The binder, a 76-residue helical minibinder, covers a surface of strands, loops and helix on a DUF1795 domain-containing protein from Methanobrevibacter. Its first helix lies across a mixture of hydrophobic and charged side chains. All structures and outcomes here are computed predictions, and none comes from an experiment.

The target: MSNLNTCSNEKLSFKYSDEWELEEVPLENNPDCIATLSYEDGSLLNVIAFQSEMPSLDDFKEIIEESLLNDNAEIVSSEIANVGKRQTIQIHSKISIPEIDFEMFSVVFLEEGFVYIFELRTVSDIVSKFMEIVRTIEILE

The starting binder: MSEEERKKIKERLKKAGYFALYFIAKIVKKLGDKEKAEALKKIVLAAREKAKEDDPEAEEALEEAVRLLDELLSSN

This is the structural model for those sequences.
Amino acid sequence: MSNLNTCSNEKLSFKYSDEWELEEVPLENNPDCIATLSYEDGSLLNVIAFQSEMPSLDDFKEIIEESLLNDNAEIVSSEIANVGKRQTIQIHSKISIPEIDFEMFSVVFLEEGFVYIFELRTVSDIVSKFMEIVRTIEILE
Amino acid sequence: MSEEERKKIKERLKKAGYFALYFIAKIVKKLGDKEKAEALKKIVLAAREKAKEDDPEAEEALEEAVRLLDELLSSN
């Protein structure tokens, strides 16, 4: 097993292997993005957190789907499923832009008035590597 | 959920998308992939035009993304 690096702040921690590189902490003008990681093939993982008065995962899932459709994305699958004990929204979508096809995988959950989004944008099949990170998520109290 | 909260969430998601393009441009530049840079530049330029009205901070980041991609595309 490879050694794992830890990324954490006051609210959240997760672990990632040396196959990922932690990019600079998000800029002052993008405070919702709390971490960005790049994979060795050029794929990008964004970790986003913000406060929200959302009543349910179902409501937020609908909003995300609407946003994706407005951006002409193809939703391949969209479901509520568990990661460990945590109930999450899991969305797989594709954005077709001439000469570049991105696949997007999002894992979204709500905790104590915060929305957390782990969003992978990739051109290769690294969903399992993404899920390795997702399984290590801890919400800190 | 109120209509106001729904709009606020959509705005946050849109901003996240703009900044994702900026980070992808940085990565494409680092990898030296001119083919992806050419295709990505078209996307970034379109996003910058949208951000011009919505999100001046995102527009600024997308301007930097264009600069990075142009640097790569003009290199030998």
């Amino acid at each position: 097993m490879s050694n794992l690096n830890t990324c954490s702040n006051e609210k959240l921690s997760f672990k990632y292997s040396d196959e990922w590189e932690l990019e600079e902490v998000p800029l002052e003008n993008n405070p919702d993005c709390i971490a960005t990681l790049s994979y060795e093939d050029g794929s990008l993982l964004n970790v986003i957190a913000f406060q929200s008065e959302m009543p349910s995962l179902d409501d937020f899932k609908e909003i995300i789907e609407e946003s994706l459709l407005n951006d002409n994305a193809e939703i391949v699958s969209s479901e509520i499923a568990n990661v460990g004990k945590r109930q999450t929204i899991q969305i797989h979508s594709k954005i077709s832009i001439p000469e570049i096809d991105f696949e997007m995988f999002s894992v979204v959950f709500l905790e104590e008035g915060f929305v957390y989004i782990f969003e992978l944008r990739t051109v290769s099949d690294i969903v399992s590597k993404f899920m390795e990170i997702v399984r290590t998520i801890e919400i800190l109290e | 959920m109120s209509e106001e909260e729904r709009k606020k969430i959509k705005e946050r998601l849109k901003k996240a998308g703009y900044f994702a393009l900026y980070f992808i441009a940085k990565i494409v530049k680092k990898l030296g992939d001119k083919e992806k840079a050419e295709a990505l530049k078209k996307i970034v330029l379109a996003a910058r035009e949208k951000a011009k009205e919505d999100d001046p901070e995102a527009e600024e980041a997308l301007e930097e993304a264009v600069r990075l991609l142009d640097e790569l595309l003009s290199s030998n």

Mutations are always in the binder, and each variant is compared with its parent, the best design so far.

## Positions 6, 13 and 30

Take phenylalanine in place of Arg6, glycine in place of Leu13 and arginine in place of Lys30. On the target, Arg6 touches Ile63 and pairs with Glu66, Leu13 meets Ile64, and Lys30 pairs with Glu21 and Glu23. Tell me, does this variant gain or lose affinity?

It loses a great deal of predicted affinity, and no reliable bound structure emerges. Glycine removes a hydrophobic side chain and tends to loosen helices, but any of the mutations could contribute.

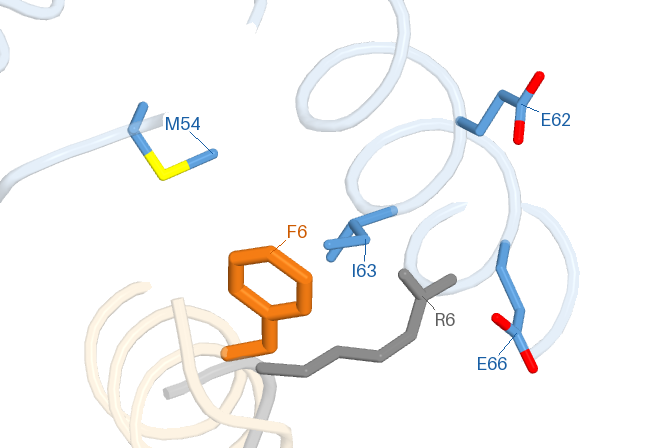
Phenylalanine in place of Arg6, near target Met54, Glu62, Ile63 and Glu66, with the old side chain gray, the new one orange and target residues blue. Here and below, any dashes link polar atoms that lie close in one sampled model; the discussion ignores those that don't recur across predictions.

## Position 26

What is arginine in place of Lys26, a first-helix residue with no lasting target contact, likely to do to binding?

Diminish it, the prediction says, so the starting design remains the parent. Arginine reaches target Glu23 and the backbone of Glu24, while binder Lys42 loses its salt bridge to target Glu99. That trade may be unfavorable.

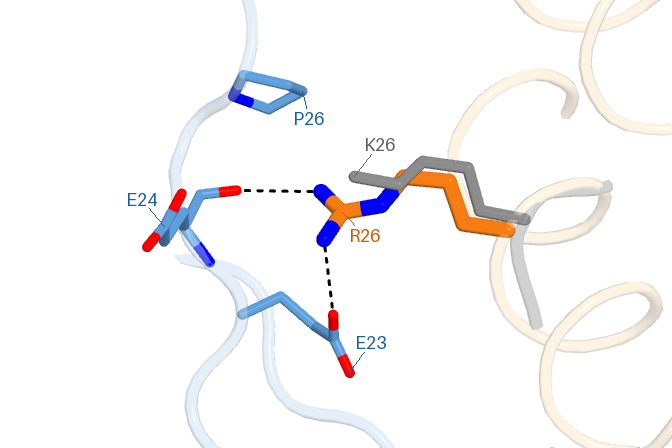
Arginine in place of Lys26, with target Glu23, Glu24 and Pro26.

## Positions 15, 16 and 57

Now put arginine in place of both Lys15 and Ala16, and tyrosine in place of Glu57 on the third helix. Lys15 grazes target Asn29 and Asn30, Ala16 rests on Ile48, and Glu57 brushes Asn29. Could you check whether this gives the target a stronger partner?

Yes, a stronger predicted partner, which becomes the parent. The binder shifts: Arg15 meets target Pro31 and pairs with Asp32, Arg16 keeps Ile48 and pairs with Glu119, and Tyr57 lies against Glu28 and Pro31. Long, positive side chains plausibly suit these acidic sites, though the mutations share the credit.

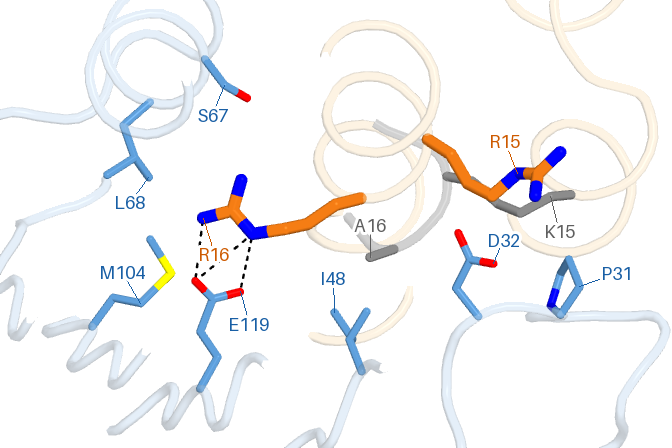
Arginine in place of Lys15 and Ala16, with target Pro31, Asp32, Ile48 and Glu119.

## Positions 5, 12 and 15

Consider arginine in place of Glu5, glutamate in place of Arg12 and phenylalanine in place of Arg15. Glu5 hydrogen-bonds to target Ser52 and the Glu53 backbone. Both arginines pair with target Asp32, with Arg12 also touching Phe50 and Arg15 touching Pro31. Is affinity gained or lost?

Predicted affinity falls sharply, with no dependable placement of the binder. Taking positive charge away from target Asp32 and putting an acid there is a likely cause.

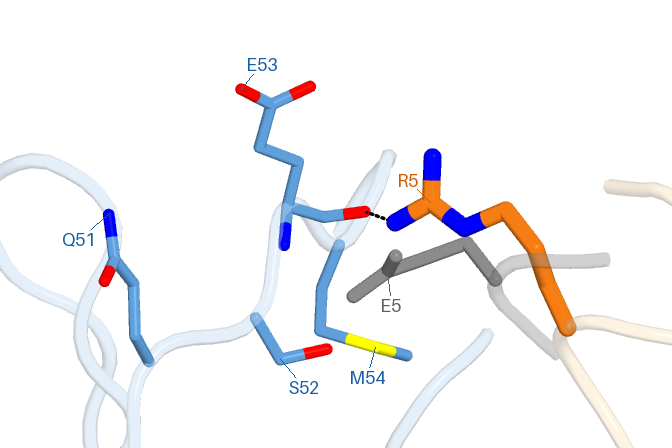
Arginine in place of Glu5, with target Gln51, Ser52, Glu53 and Met54.

## Positions 5, 20 and 31

Try tyrosine in place of Glu5, arginine in place of Ala20 and tyrosine in place of Leu31. Glu5 bonds to target Ser52 and Glu53, while Ala20 and Leu31 only skim Arg121 and Asp41, respectively. What is likely to happen to binding?

It is predicted to weaken greatly. The new residues hydrogen-bond to the target backbone at Glu53, Asp71 and Asp41, but the bond to Ser52 goes, and binder Arg16 leaves target Ile48. The added bulk may unseat the helix.

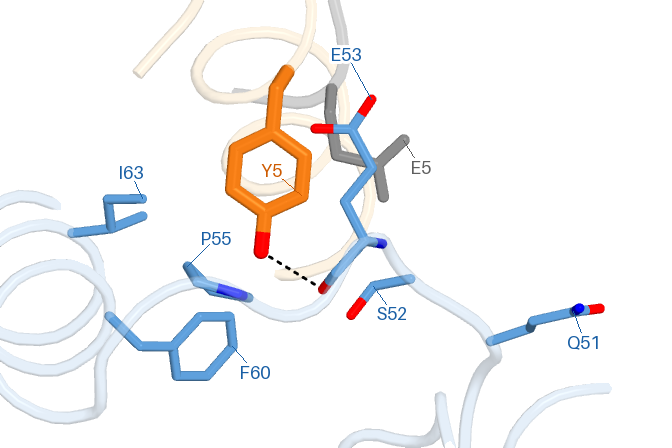
Tyrosine in place of Glu5, with target Ser52, Glu53 and Pro55.

## Positions 9 and 57

Binder Ile9 sits against target Phe60 and Ile63, and binder Tyr57 against target Glu28 and Pro31. Do leucine in place of Ile9 and histidine in place of Tyr57 make a stronger partner?

No, a weaker one by prediction. Leucine adds target Phe50, but histidine makes only glancing contact, and binder Glu5 loses its hydrogen bonds. Leucine's different branching may nudge the start of the helix.

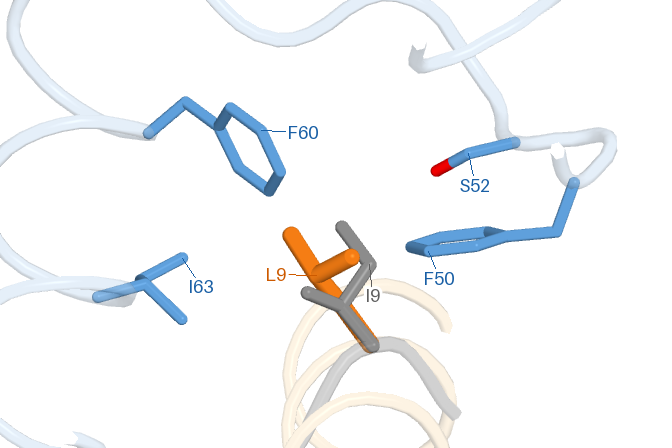
Leucine in place of Ile9, with target Phe50, Phe60 and Ile63.

## Position 36

On the second helix, Lys36 leans on target Glu99 and Ile100. With alanine in place of Lys36, would you say affinity rises or falls?

Predicted affinity rises, and this variant becomes the parent. Alanine keeps target Ile100, while binder Arg16, Ile24 and Val28 gain target Ile64, Ile95 and Phe102, respectively. A small side chain probably lets the binder settle closer.

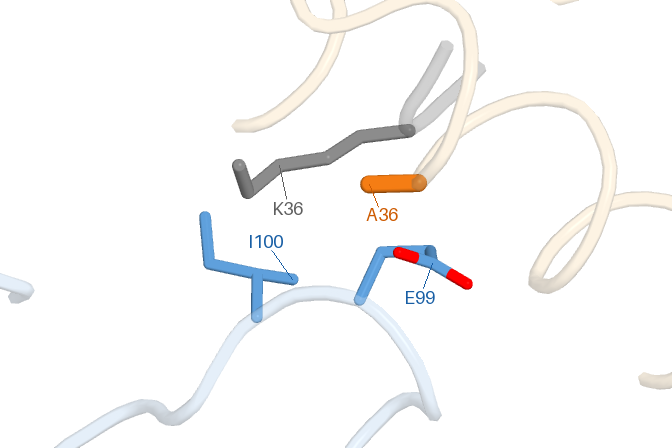
Alanine in place of Lys36, with target Glu99 and Ile100.

## Positions 13 and 23

Leu13 now nestles among target Phe50, Phe60, Ile63, Ile64 and Ser67, and binder Phe23 covers target Leu44 and Asn46. What should arginine in place of Leu13 and tyrosine in place of Phe23 do to binding?

The expectation is much weaker binding. Arginine hydrogen-bonds to target Ser67 and tyrosine to Asn30, but binder Arg15 and Arg16 lose their salt bridges. A charge in this hydrophobic pocket is the likelier problem.

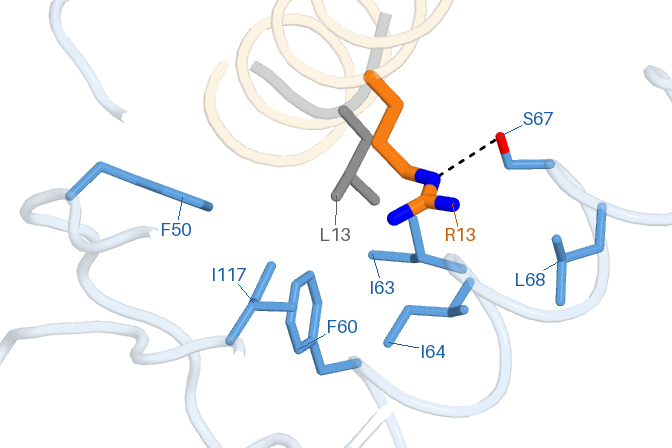
Arginine in place of Leu13, with target Phe50, Phe60, Ile63, Ile64 and Ser67.

## Positions 15, 17 and 28

Next come valine in place of Arg15, isoleucine in place of Gly17 and serine in place of Val28. Arg15 engages target Pro31 and Asp32, Gly17 grazes Asp71, and Val28 touches Phe102. Does the target get a stronger partner?

No, a far weaker one in the prediction. The binder shifts, none of the new residues makes firm contact, and binder Leu13 loses target Phe60 and Ile63. Lost charge and lost packing may both matter.

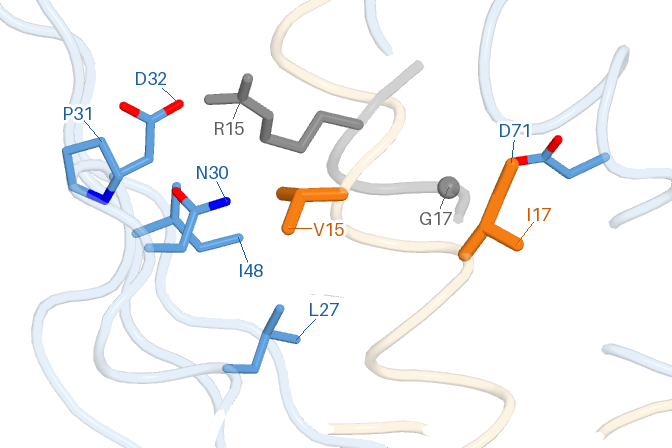
Valine in place of Arg15 and isoleucine in place of Gly17, with target Pro31, Asp32 and Asp71.

## Position 13

Leu13 fills the pocket around target Phe50, Phe60, Ile63 and Ile64. Tell me, does alanine in place of Leu13 gain or lose affinity?

The computed loss is large. Alanine only brushes target Ser67, presumably leaving the pocket empty. This lone mutation suggests that losing leucine also hurt the glycine and arginine variants.

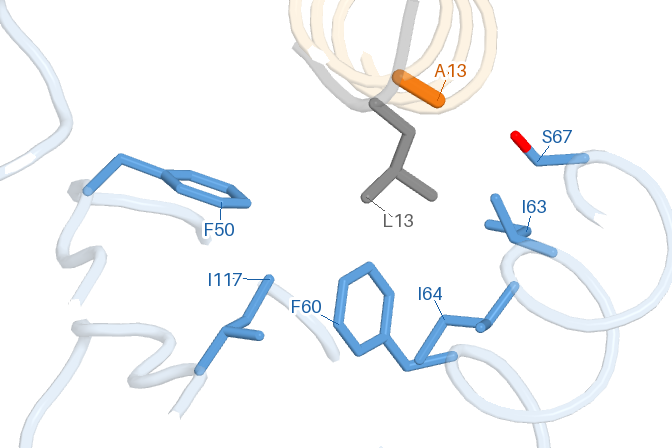
Alanine in place of Leu13, with target Phe50, Phe60, Ile63 and Ile64.

## Position 57

Tyr57 now rests on target Asn29 and Pro31. What is glutamate in place of Tyr57, restoring the starting residue, likely to do?

Very little to predicted binding, and the parent keeps tyrosine. Glutamate hardly reaches the target loop, and binder Arg15 loses target Pro31 and Asp32. These contacts seem dispensable, which points toward Arg16 in the earlier gain.

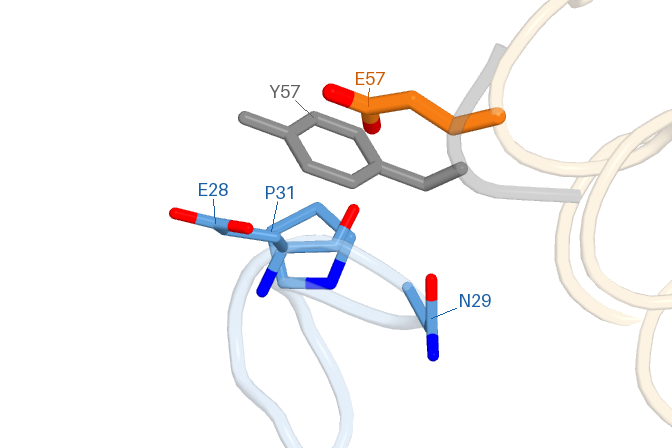
Glutamate in place of Tyr57, with target Glu28, Asn29 and Pro31.

## Position 16

Arg16 lies along target Ile48 and Ile64 and pairs with Glu119, despite the nearby positive charge of Arg121. Can you tell whether phenylalanine in place of Arg16 makes a stronger partner?

It makes a weaker predicted partner. The ring contacts target Asp32, Ile48 and Phe50 but cannot form the salt bridge, so packing alone seems insufficient.

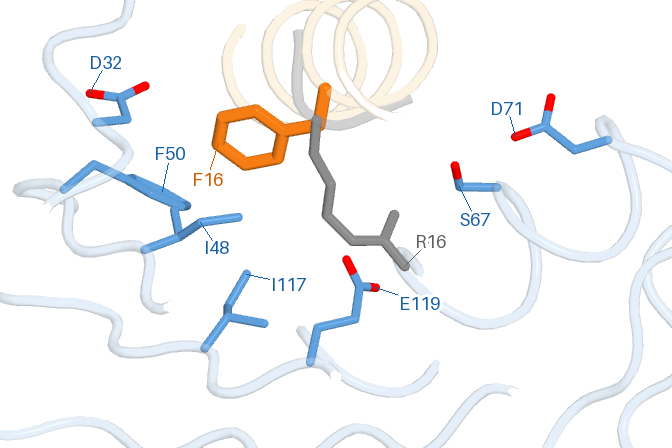
Phenylalanine in place of Arg16, with target Asp32, Ile48, Phe50 and Glu119.

## Position 30

Lys30, late in the first helix, now touches target Gly42. Does arginine in place of Lys30 gain or lose affinity?

Neither: predicted affinity is about the same, and lysine stays. Arginine keeps the charge and the contact, so it probably did little harm in the first variant.

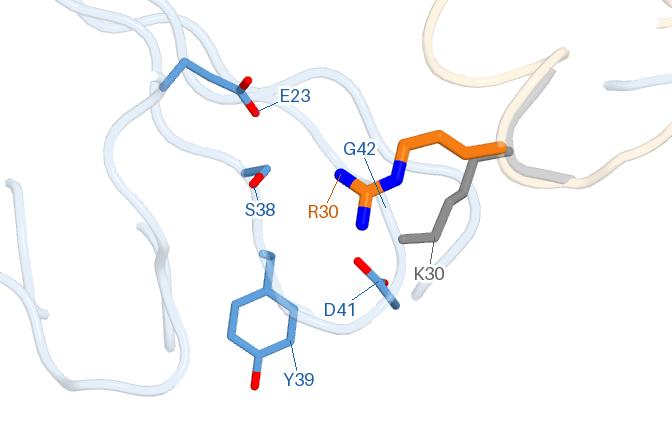
Arginine in place of Lys30, with target Glu23, Asp41 and Gly42.

## Position 16 again

Arg16 spans target Ile48 and Ile64 and pairs with Glu119. What would you expect from aspartate in place of Arg16?

Much weaker binding is predicted. Aspartate gives up those contacts and sits near target Asp32, where like charges probably repel. That would explain why it fares worse than neutral phenylalanine.

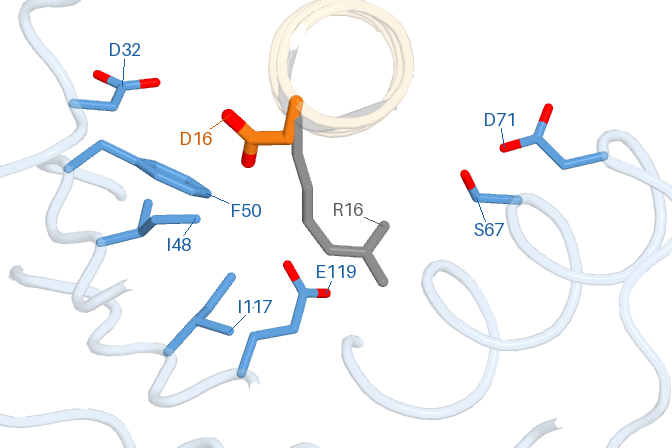
Aspartate in place of Arg16, with target Asp32, Ile48 and Glu119.

## Positions 24 and 26

Binder Ile24 touches target Ile95 and Phe102, and binder Lys26 now pairs with target Glu23 and touches Leu44. Do leucine in place of Ile24 and arginine in place of Lys26 give a stronger partner?

Yes, according to the prediction, and both are carried forward. Each keeps the same partners, and binder Phe23 gains target Arg121, so the contacts explain little. Arg26 alone hurt the starting design; either leucine supplies the benefit or the altered setting now suits arginine.

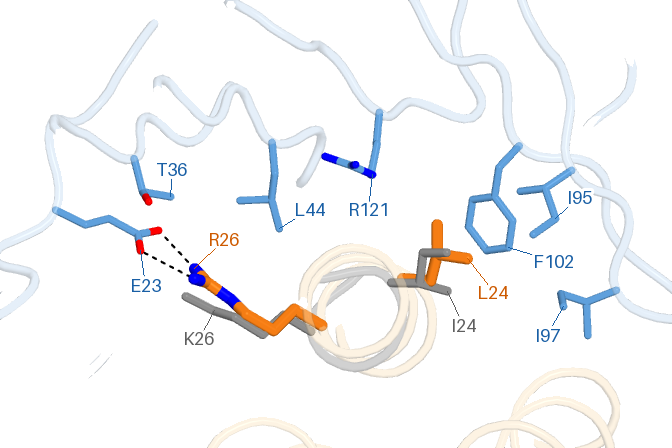
Leucine in place of Ile24 and arginine in place of Lys26, with target Glu23, Leu44, Ile95 and Phe102.

## Position 28

Val28 rests against target Phe102. Is affinity gained or lost with isoleucine in place of Val28?

Computed affinity hardly moves, so valine stays. Isoleucine meets the same ring, and its extra carbon apparently adds nothing.

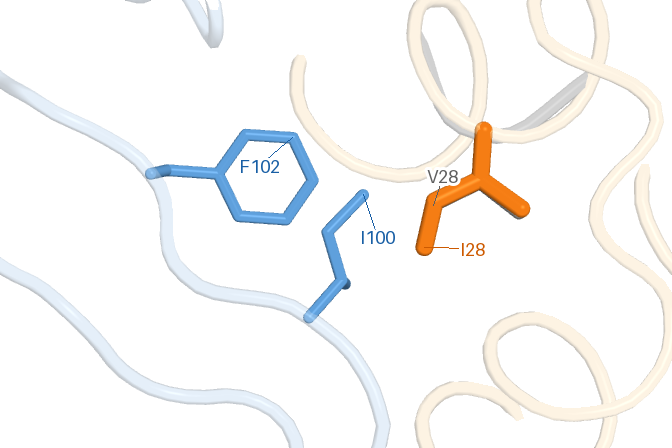
Isoleucine in place of Val28, with target Ile100 and Phe102.

## Position 12

Arg12 pairs with target Asp32 and lies on Phe50. What is tyrosine in place of Arg12 likely to do to binding?

Diminish it greatly, in the model. Tyrosine touches both residues without the salt bridge, and binder Leu13, Arg16 and Leu24 each lose packing. As with glutamate here, the missing positive charge probably matters.

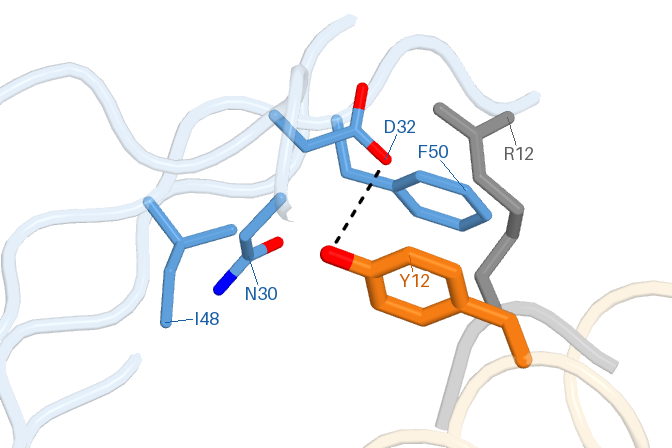
Tyrosine in place of Arg12, with target Asp32 and Phe50.

## Positions 9, 17 and 19

Take leucine in place of Ile9, alanine in place of Gly17 and aspartate in place of Phe19. Ile9 meets target Met54, Phe60 and Ile63, Gly17 skims Asp71, and Phe19 covers Asn30. Is this a stronger partner?

No, the predicted partner is far weaker. Leucine again adds target Phe50, alanine still only skims Asp71, and aspartate largely abandons Asn30. Losing the ring may hurt, though both variants with Leu9 also lose binder Glu5's bond to target Ser52.

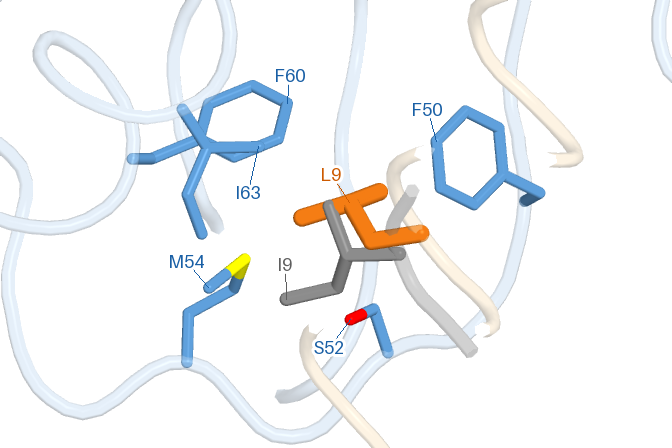
Leucine in place of Ile9, with target Phe50, Met54, Phe60 and Ile63.

## Position 60

Glu60, on the third helix, only grazes target Asn29. Tell me, does leucine in place of Glu60 gain or lose affinity?

Neither, as modelled, and glutamate stays. Leucine finds no lasting contact, suggesting that this position is peripheral.

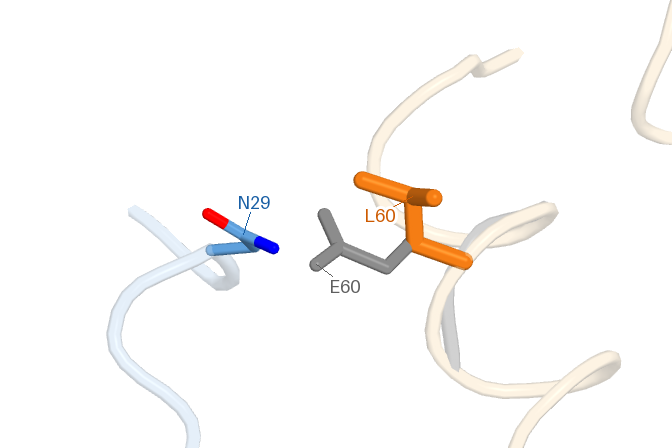
Leucine in place of Glu60, with target Asn29.

## What the target wants

The best design carries Arg15, Arg16, Leu24, Arg26, Ala36 and Tyr57, and is predicted to bind far better than the start, with a confidently modelled interface.

Its sequence: MSEEERKKIKERLKRRGYFALYFLARIVKKLGDKEAAEALKKIVLAAREKAKEDDPYAEEALEEAVRLLDELLSSN

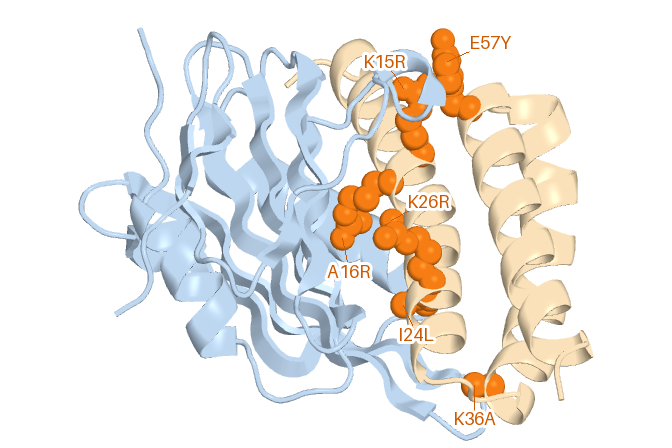
The final complex, with the target pale blue, the binder pale orange and side chains that differ from the start as orange spheres.

The predictions favor a first helix that combines hydrophobic packing with well-placed positive charge. Binder Leu13 fills the pocket at target Phe60, Ile63 and Ile64, with binder Ile9 alongside. Arginines at binder positions 12 and 16 lie over hydrophobic side chains while pairing with target Asp32 and Glu119. Farther along, binder Phe23, Leu24, Ile27 and Val28 cover the patch around target Leu44, Ile95 and Phe102, and a small residue at binder position 36 suits target Ile100. Leu24 and Arg26 are supported only as a pair.

The tested swaps at binder positions 30, 57 and 60, each made alone, matter little. The predictions disfavor shrinking or charging Leu13, replacing Arg12 or Arg16 with aromatic or acidic residues, and adding hydrogen bonds at the expense of central packing.